Minibinder design against a bacterial ATPase

The site on this bacterial ATPase posed a problem of mixed chemistry. Its helices presented a patch of phenylalanine, isoleucine and leucine, bordered by carboxylates and glutamine amides. Covering such a patch also strips water from nearby polar groups, which then need new partners. All structures and binding effects here were inferred by computation rather than observed.

Target sequence, possibly a single domain: MRIESFRDLLNWTSGYHQHLSHCLARSAKHHSDERSKMLLDHLADKEIQLSDTVSGFKEIAADNALSTWCTEHLDQHPLLDNTVDDKAFAAMTNAEIITEVENLHQQLILLYQNLLGRSHPPQMQQLLVEIHDLEKSEAQQMMQGANRLEDI

Starting binder, 68 residues: SERARRLREEVERVFRRRRRRLREEARRSGRGREIQRLLRFLRFKEIIAQIYVEEGEFEKAKELLVDN

Computed backbone of the complex, before any changes:
Amino acid sequence: MRIESFRDLLNWTSGYHQHLSHCLARSAKHHSDERSKMLLDHLADKEIQLSDTVSGFKEIAADNALSTWCTEHLDQHPLLDNTVDDKAFAAMTNAEIITEVENLHQQLILLYQNLLGRSHPPQMQQLLVEIHDLEKSEAQQMMQGANRLEDI
Amino acid sequence: SERARRLREEVERVFRRRRRRLREEARRSGRGREIQRLLRFLRFKEIIAQIYVEEGEFEKAKELLVDN
Repeated sequence: MRIESFRDLLNWTSGYHQHLSHCLARSAKHHSDERSKMLLDHLADKEIQLSDTVSGFKEIAADNALSTWCTEHLDQHPLLDNTVDDKAFAAMTNAEIITEVENLHQQLILLYQNLLGRSHPPQMQQLLVEIHDLEKSEAQQMMQGANRLEDI
Repeated sequence: SERARRLREEVERVFRRRRRRLREEARRSGRGREIQRLLRFLRFKEIIAQIYVEEGEFEKAKELLVDN
């Protein structure tokens, strides 16, 4: 997939979380273990909240102010090509679910780290830092909450 | 360029004040997570305003200086 603007990057990022939320919620419907259903529904709810948070950053820039500042091309992101089937988590244990969701978040964080390692105008660099830090902070909080739910 | 410089400085001043007020609210309430998200939105908004100034979109930058 080709990302030609920071707005495209935010749309793609928001969609990443929305898709993951959909897969988690659909997997919960097909999972046989009640504790796993609770974990999957919890994570799905958190992913849609994060999708909405990322979309909120788009609303700050009413115009194409972000349209020409990021010219990076993302050849492919494993998650968007439906790497996560709508039953992907239905056969997983809670530990496997937590590990896989954490891995999916680490892949996204690594993508932003790679973008930050390239040369950008200073303001674009600052915007990338803000989204990177958001994703890292939210992923940490999400995994802490998931581990706490598993401990009950 | 002088107009841009003055507006850039005003952007910095306004957003520094807004961040200070939010940080004071967070200390008073003892709960920082929701305030931290709001602080991140303010930083993002400031950066966008700076971009508008650099592009000569001074009225759009000024719109971000107005509360709400």

Each variant was made from the best design so far, called the baseline, and compared with it.

Variant 1. For F41→M/F44→K/I51→Q/K60→P, predicted affinity fell relative to the starting design, which remained the baseline. Binder F41 and F44, on helix 2, had both rested against target F57 and I60. The variant could not be placed reliably, but a charge in that nonpolar patch or a proline in helix 3 could have been costly.

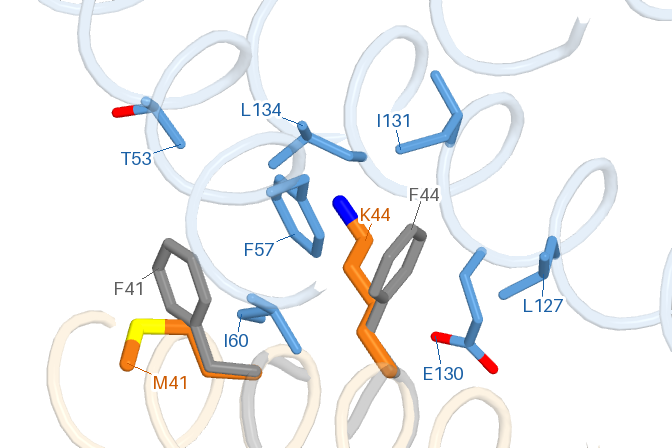
F44→K/F41→M laid onto the earlier pose near target F57, I60 and L127, with old side chains gray, new ones orange and target residues blue. Only one of the repeated predictions is pictured each time, with dashes for its possible hydrogen bonds; only those that persist from model to model count as bonds in the text.

Variant 2. The F41→L/F44→Y/I48→F variant was predicted to associate about as readily as the baseline, which was retained. All three original side chains had met target I60, and binder I48 also reached target L66 and L127. The replacements kept much of that hydrophobic character, though their own contacts were uncertain.

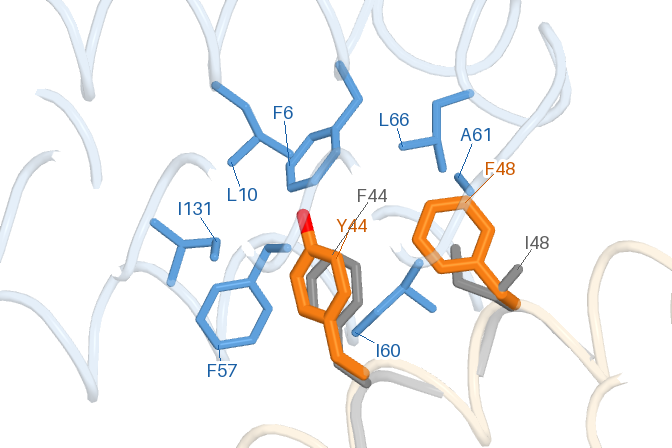
F44→Y/I48→F laid onto the earlier pose near target F6, F57, I60 and L66.

Variant 3. With L64→I, computed affinity stayed where it was, and the swap was dropped. Binder L64, on helix 3, had only grazed target I60, and isoleucine made no lasting contact. Binder E54 gained a hydrogen bond to target Q123, without evident net benefit.

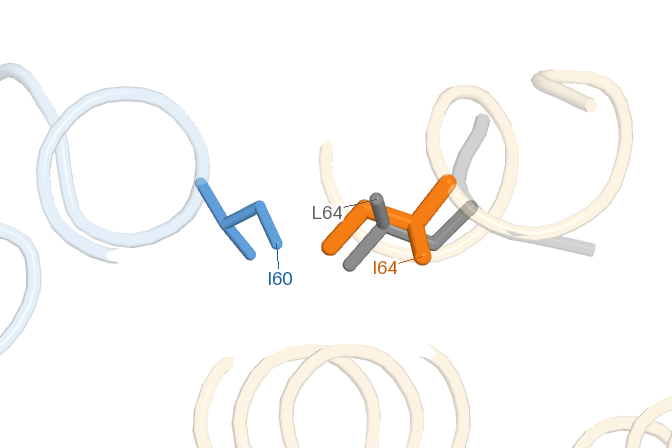
L64→I beside target I60.

Variant 4. R37→Y/R43→K/K45→R/L64→P gave a binder expected to be on par with the baseline, and was not kept. Binder R37 and R43 had formed salt bridges with target E138 and E130, respectively. Lysine preserved the charge at 43, whereas tyrosine removed it at 37. Without a dependable pose, this tolerance went unexplained.

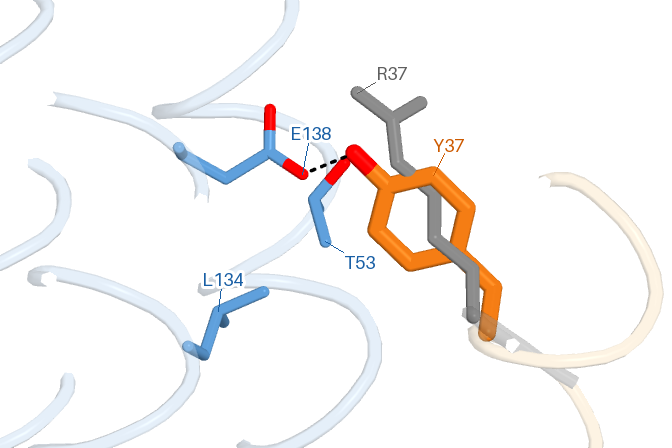
R37→Y near target T53, L134 and E138.

Variant 5. For R40→V, the prediction was no change in affinity, so arginine stayed. On binder helix 2, it had paired with target E130 and lain against F57, D133 and L134. Valine kept only the contact with target F57, suggesting that arginine's extra contacts barely repaid the cost of ordering and desolvating a long, charged side chain.

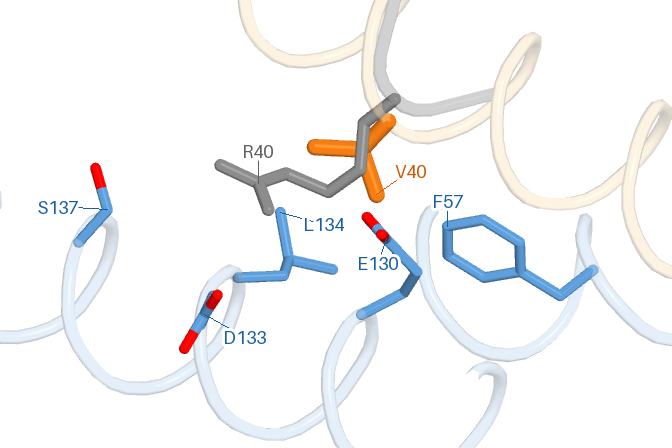
R40→V among target F57, E130, D133 and L134.

Variant 6. For F44→V, predicted affinity rose, and this variant became the baseline. The ring on binder helix 2 had reached target F6, F57, I60, L127 and I131. Valine touched target F57 and E130, while binder R40 gained a hydrogen bond to the backbone of target E130. The smaller hydrophobe may have let the helix seat more comfortably.

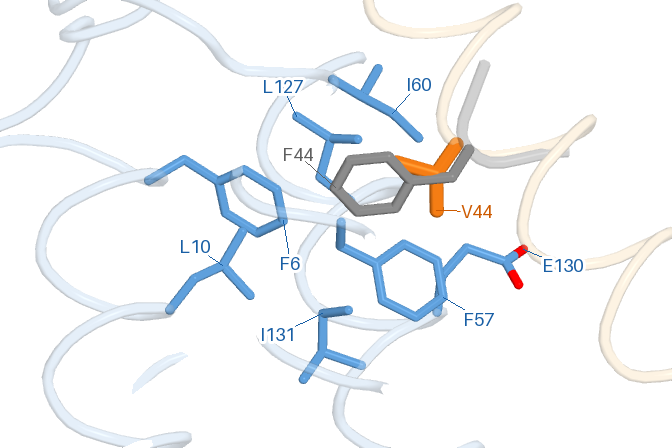
F44→V with target F6, F57, I60, L127, E130 and I131.

Variant 7. The R37→K/R40→H/F41→L/E55→Y variant was predicted to associate less readily than the baseline and was discarded. The swaps altered both the binder arginines paired with target E138 and E130 and the ring covering target T53, G56 and F57. No trustworthy pose emerged, and no single swap could be blamed.

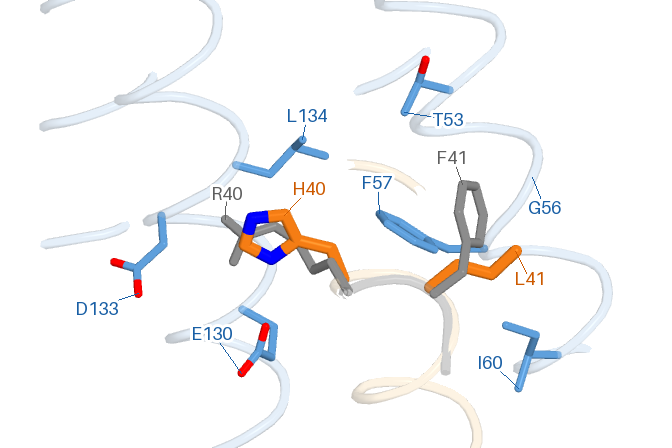
R40→H/F41→L near target G56, F57, E130 and L134.

Variant 8. With Q36→N/E54→D/E55→Q, modelled affinity rose, and all three helix 2 swaps were carried forward. The glutamates had only skimmed the target. Now binder D54 hydrogen-bonded to target Q123, and binder Q55 to the backbone of target A65, while position 36 still had no steady partner. The new bonds may have outweighed one lost between binder R43 and target Q126.

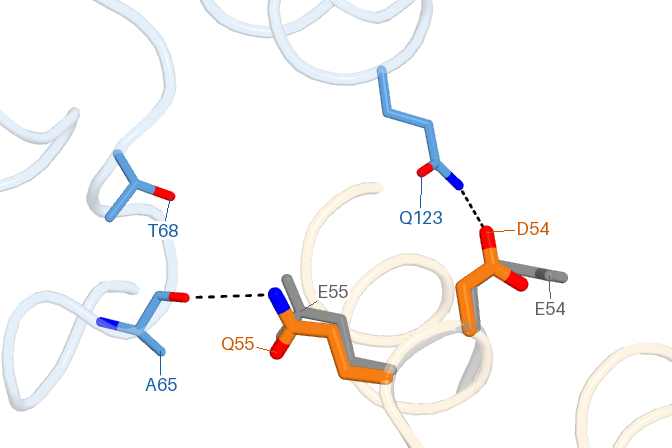
E55→Q/E54→D near target A65, T68 and Q123.

Variant 9. R40→H gave a binder expected to be better than the baseline, which it replaced. Histidine traded the salt bridge with target E130 for a hydrogen bond, still bonded to that residue's backbone, and stayed against target D133 and L134. Binder N36 gained a hydrogen bond to target S137, while binder I48 lost touch with target L127. A compact polar ring may have satisfied this acidic edge more cheaply than flexible arginine. Variant 7 had included the same swap, showing how a group can mask a useful change.

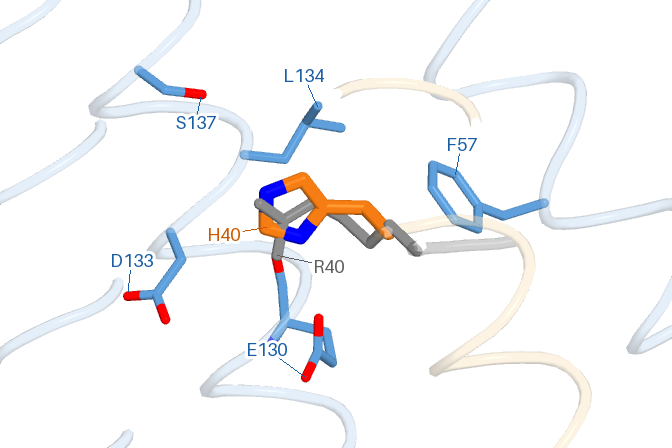
R40→H among target E130, D133, L134 and S137.

Variant 10. For F41→S/I47→M/I51→W, the prediction was a large loss of affinity, and the baseline stood. Binder F41 had covered target F57 and I60, with the two isoleucines lying along target Q123, Q126 and L127. Serine removed nonpolar surface and tryptophan added bulk, but an unresolved pose left either explanation tentative.

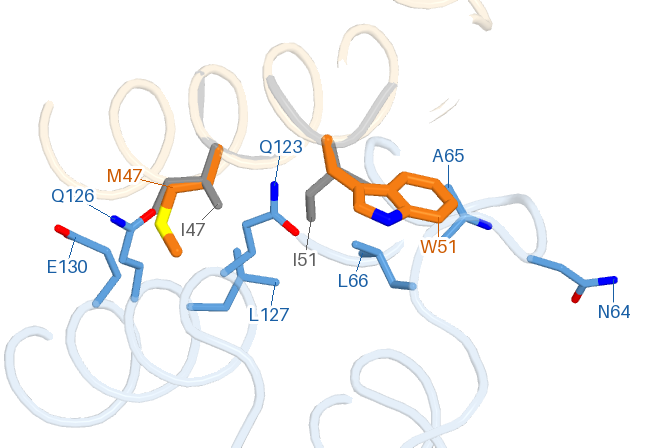
I51→W/I47→M laid onto the earlier pose near target Q123, Q126 and L127.

Variant 11. For H40→K/R43→N/I48→V/L64→V, predicted affinity fell sharply, and nothing was kept. Binder K40 formed a salt bridge with target E130, while position 43 exchanged its own bridge for a hydrogen bond. Binder V48 still met target I60 but no longer A61 or L66. Thinner packing and the rearrangement around target E130 could both have contributed.

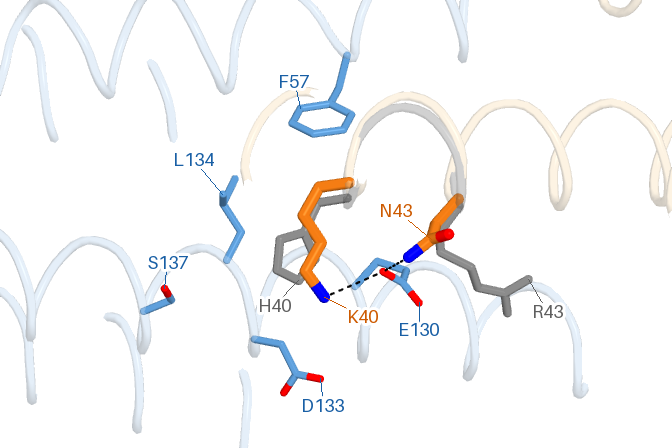
H40→K/R43→N around target F57, E130 and D133.

Variant 12. The R37→Q/R43→E/K45→Q/K60→L variant was predicted to associate far less readily than the baseline and was dropped. Binder R37, R43 and K60 had formed salt bridges with target E138, E130 and D63, respectively. The new pose was uncertain, but removing positive charges and adding a carboxylate plausibly worked against this acidic surface.

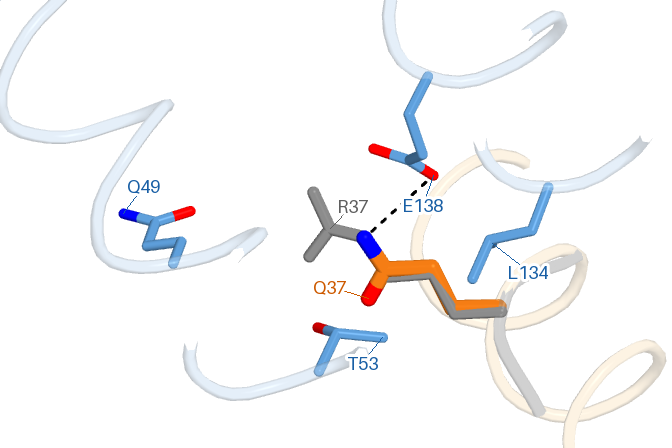
R37→Q near target Q49, T53, L134 and E138.

Variant 13. With F41→Y/I47→M/I51→M/Y52→S, computed affinity fell steeply, leaving the baseline in place. Binder F41 had sat on target F57 and I60, and binder Y52 had hydrogen-bonded to target D63 and touched A65. Burying a hydroxyl at 41, losing the ring at 52 or introducing flexible methionines might have hurt, but no reliable structure distinguished these possibilities.

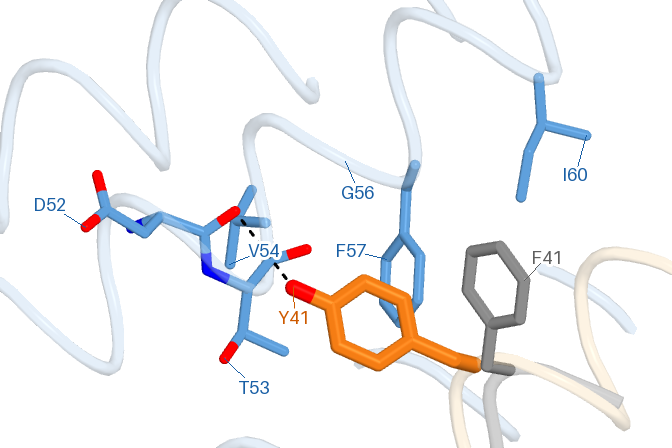
F41→Y near target T53, G56, F57 and I60.

Variant 14. R3→E/R19→A/R33→H/D67→S gave a binder expected to be better, and it became the baseline. On helix 2, binder R33 had simply leaned on target Q141. Histidine kept that contact and added packing and a hydrogen bond with target E138, while binder H40 gained contact with target F57. This made H33 a plausible contributor, though its effect was not separated from those of the helix 1 and loop swaps, which made no steady target contact.

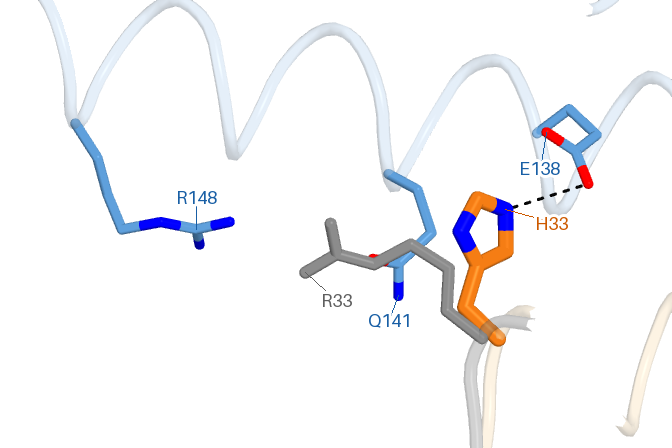
R33→H beside target E138, Q141 and R148.

Variant 15. For Q50→S, the prediction was unchanged affinity, and the swap was not adopted. On binder helix 2, serine turned a glancing contact with target Q123 into a hydrogen bond. Such a bond may do little more than replace one to water.

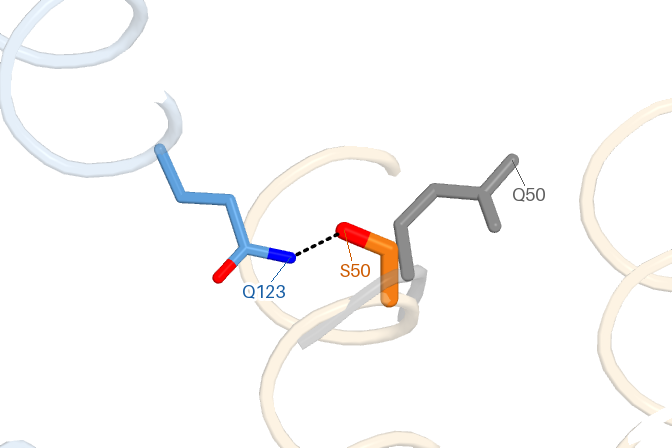
Q50→S beside target Q123.

Variant 16. For K45→M/I48→H/Y52→K, predicted affinity dropped far below the baseline, which was retained. Binder M45 preserved contact with target I60. Binder H48 gave up packing against target I60 and A61 for a bond to the I60 backbone and contacts with D63 and L66. Binder K52 left target A65 for a salt bridge with D63. The new polar interactions apparently did not compensate for the lost nonpolar fit.

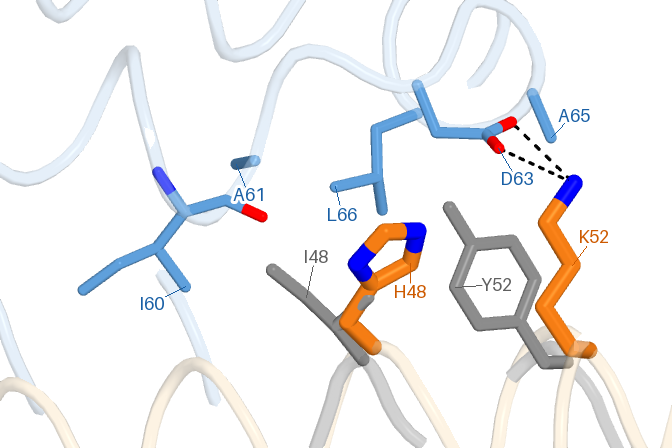
I48→H/Y52→K with target I60, A61, D63, A65 and L66.

Variant 17. The H33→R/F41→Y/V44→F variant was predicted to associate less readily than the baseline and was set aside. Binder R33 lacked the bond to target E138, binder Y41 no longer met target T53, and binder H40 lost target F57. Binder F44 again reached target F6 and I131. The result fitted the earlier preference for valine, without isolating it.

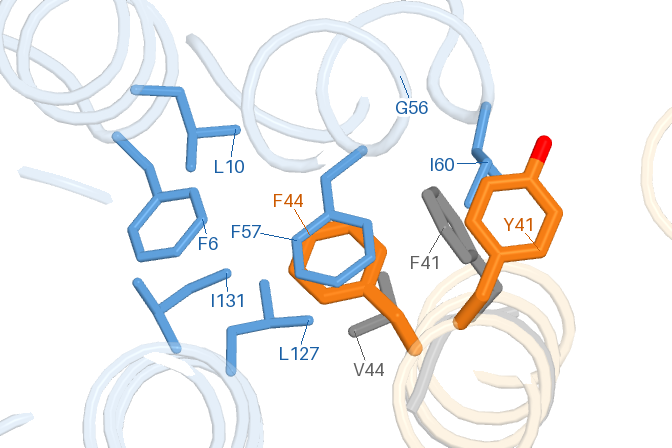
V44→F/F41→Y among target F6, F57, I60 and I131.

Variant 18. With R37→K/I48→G/Y52→R/Q55→I, modelled affinity fell heavily, and the swaps were discarded. Binder K37 failed to keep the salt bridge with target E138 despite its charge. Binder G48 and R52 only brushed the target, where their predecessors had rested on target I60, A61 and A65. Binder V44 picked up target A61, seemingly too little to offset these losses.

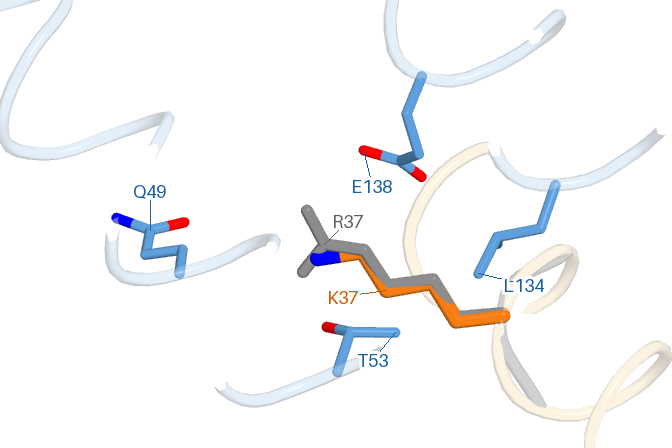
R37→K near target T53, L134 and E138.

Variant 19. F41→A gave a binder expected to be poorer than the baseline, so phenylalanine stayed. Its ring had spanned target T53, G56, F57 and I60, whereas alanine reached only F57. Binder H40 also lost contact with target F57. This lone swap suggested that a broad side chain was useful over the space left by the target's glycine.

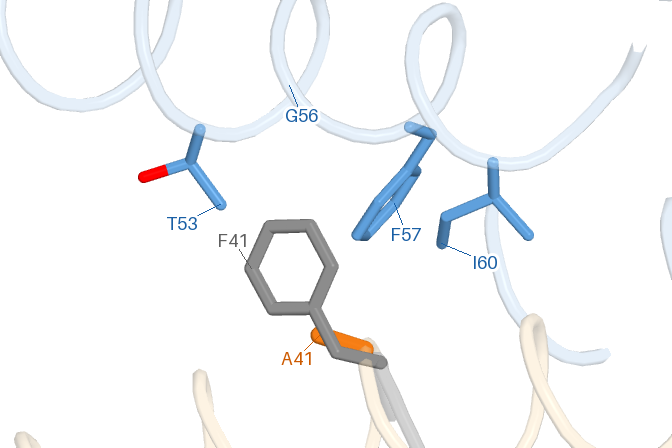
F41→A opposite target T53, G56, F57 and I60.

The best design overall was variant 14, which combined R3→E/R19→A/R33→H/Q36→N/R40→H/F44→V/E54→D/E55→Q/D67→S. It was predicted to bind far better than the start, and its interface was modelled with confidence.

Final binder: SEEARRLREEVERVFRRRARRLREEARRSGRGHEINRLLHFLRVKEIIAQIYVDQGEFEKAKELLVSN

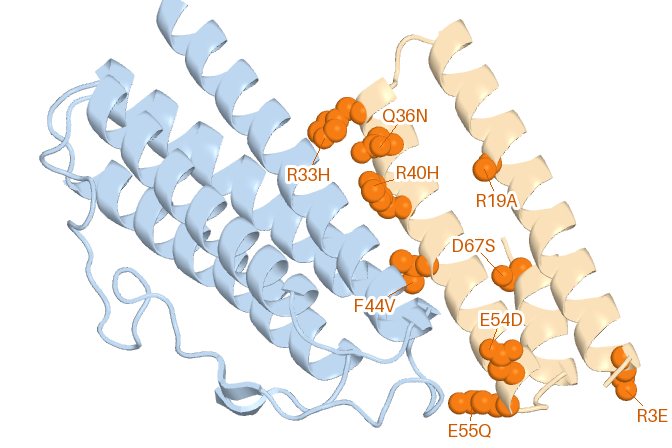
The whole final complex, with the target pale blue, the binder pale orange and side chains that differ from the start as orange spheres.

The predictions favored an interface carried by binder helix 2, with a well-fitted nonpolar center. Single swaps supported a large hydrophobe at 41, over target G56, F57 and I60, and valine rather than phenylalanine at 44. Binder I47, I48, I51 and Y52 extended this surface toward target L127, A61, Q123 and A65, although they were only changed in groups.

Around that center, the predictions favored compact hydrogen-bonding side chains. The clearest was binder H40 against target E130. Binder H33, N36 and D54, facing target E138, S137 and Q123, arrived alongside other swaps. Binder R37 and R43 supplied salt bridges to target E138 and E130, though one variant replaced both without a predicted loss.

The changes to avoid, on these predictions, were shrinking binder F41 to alanine and restoring the ring at 44. Grouped swaps also argued against small or polar residues at 48, replacing Y52, and stripping several positive charges from the face that met the target's acidic border.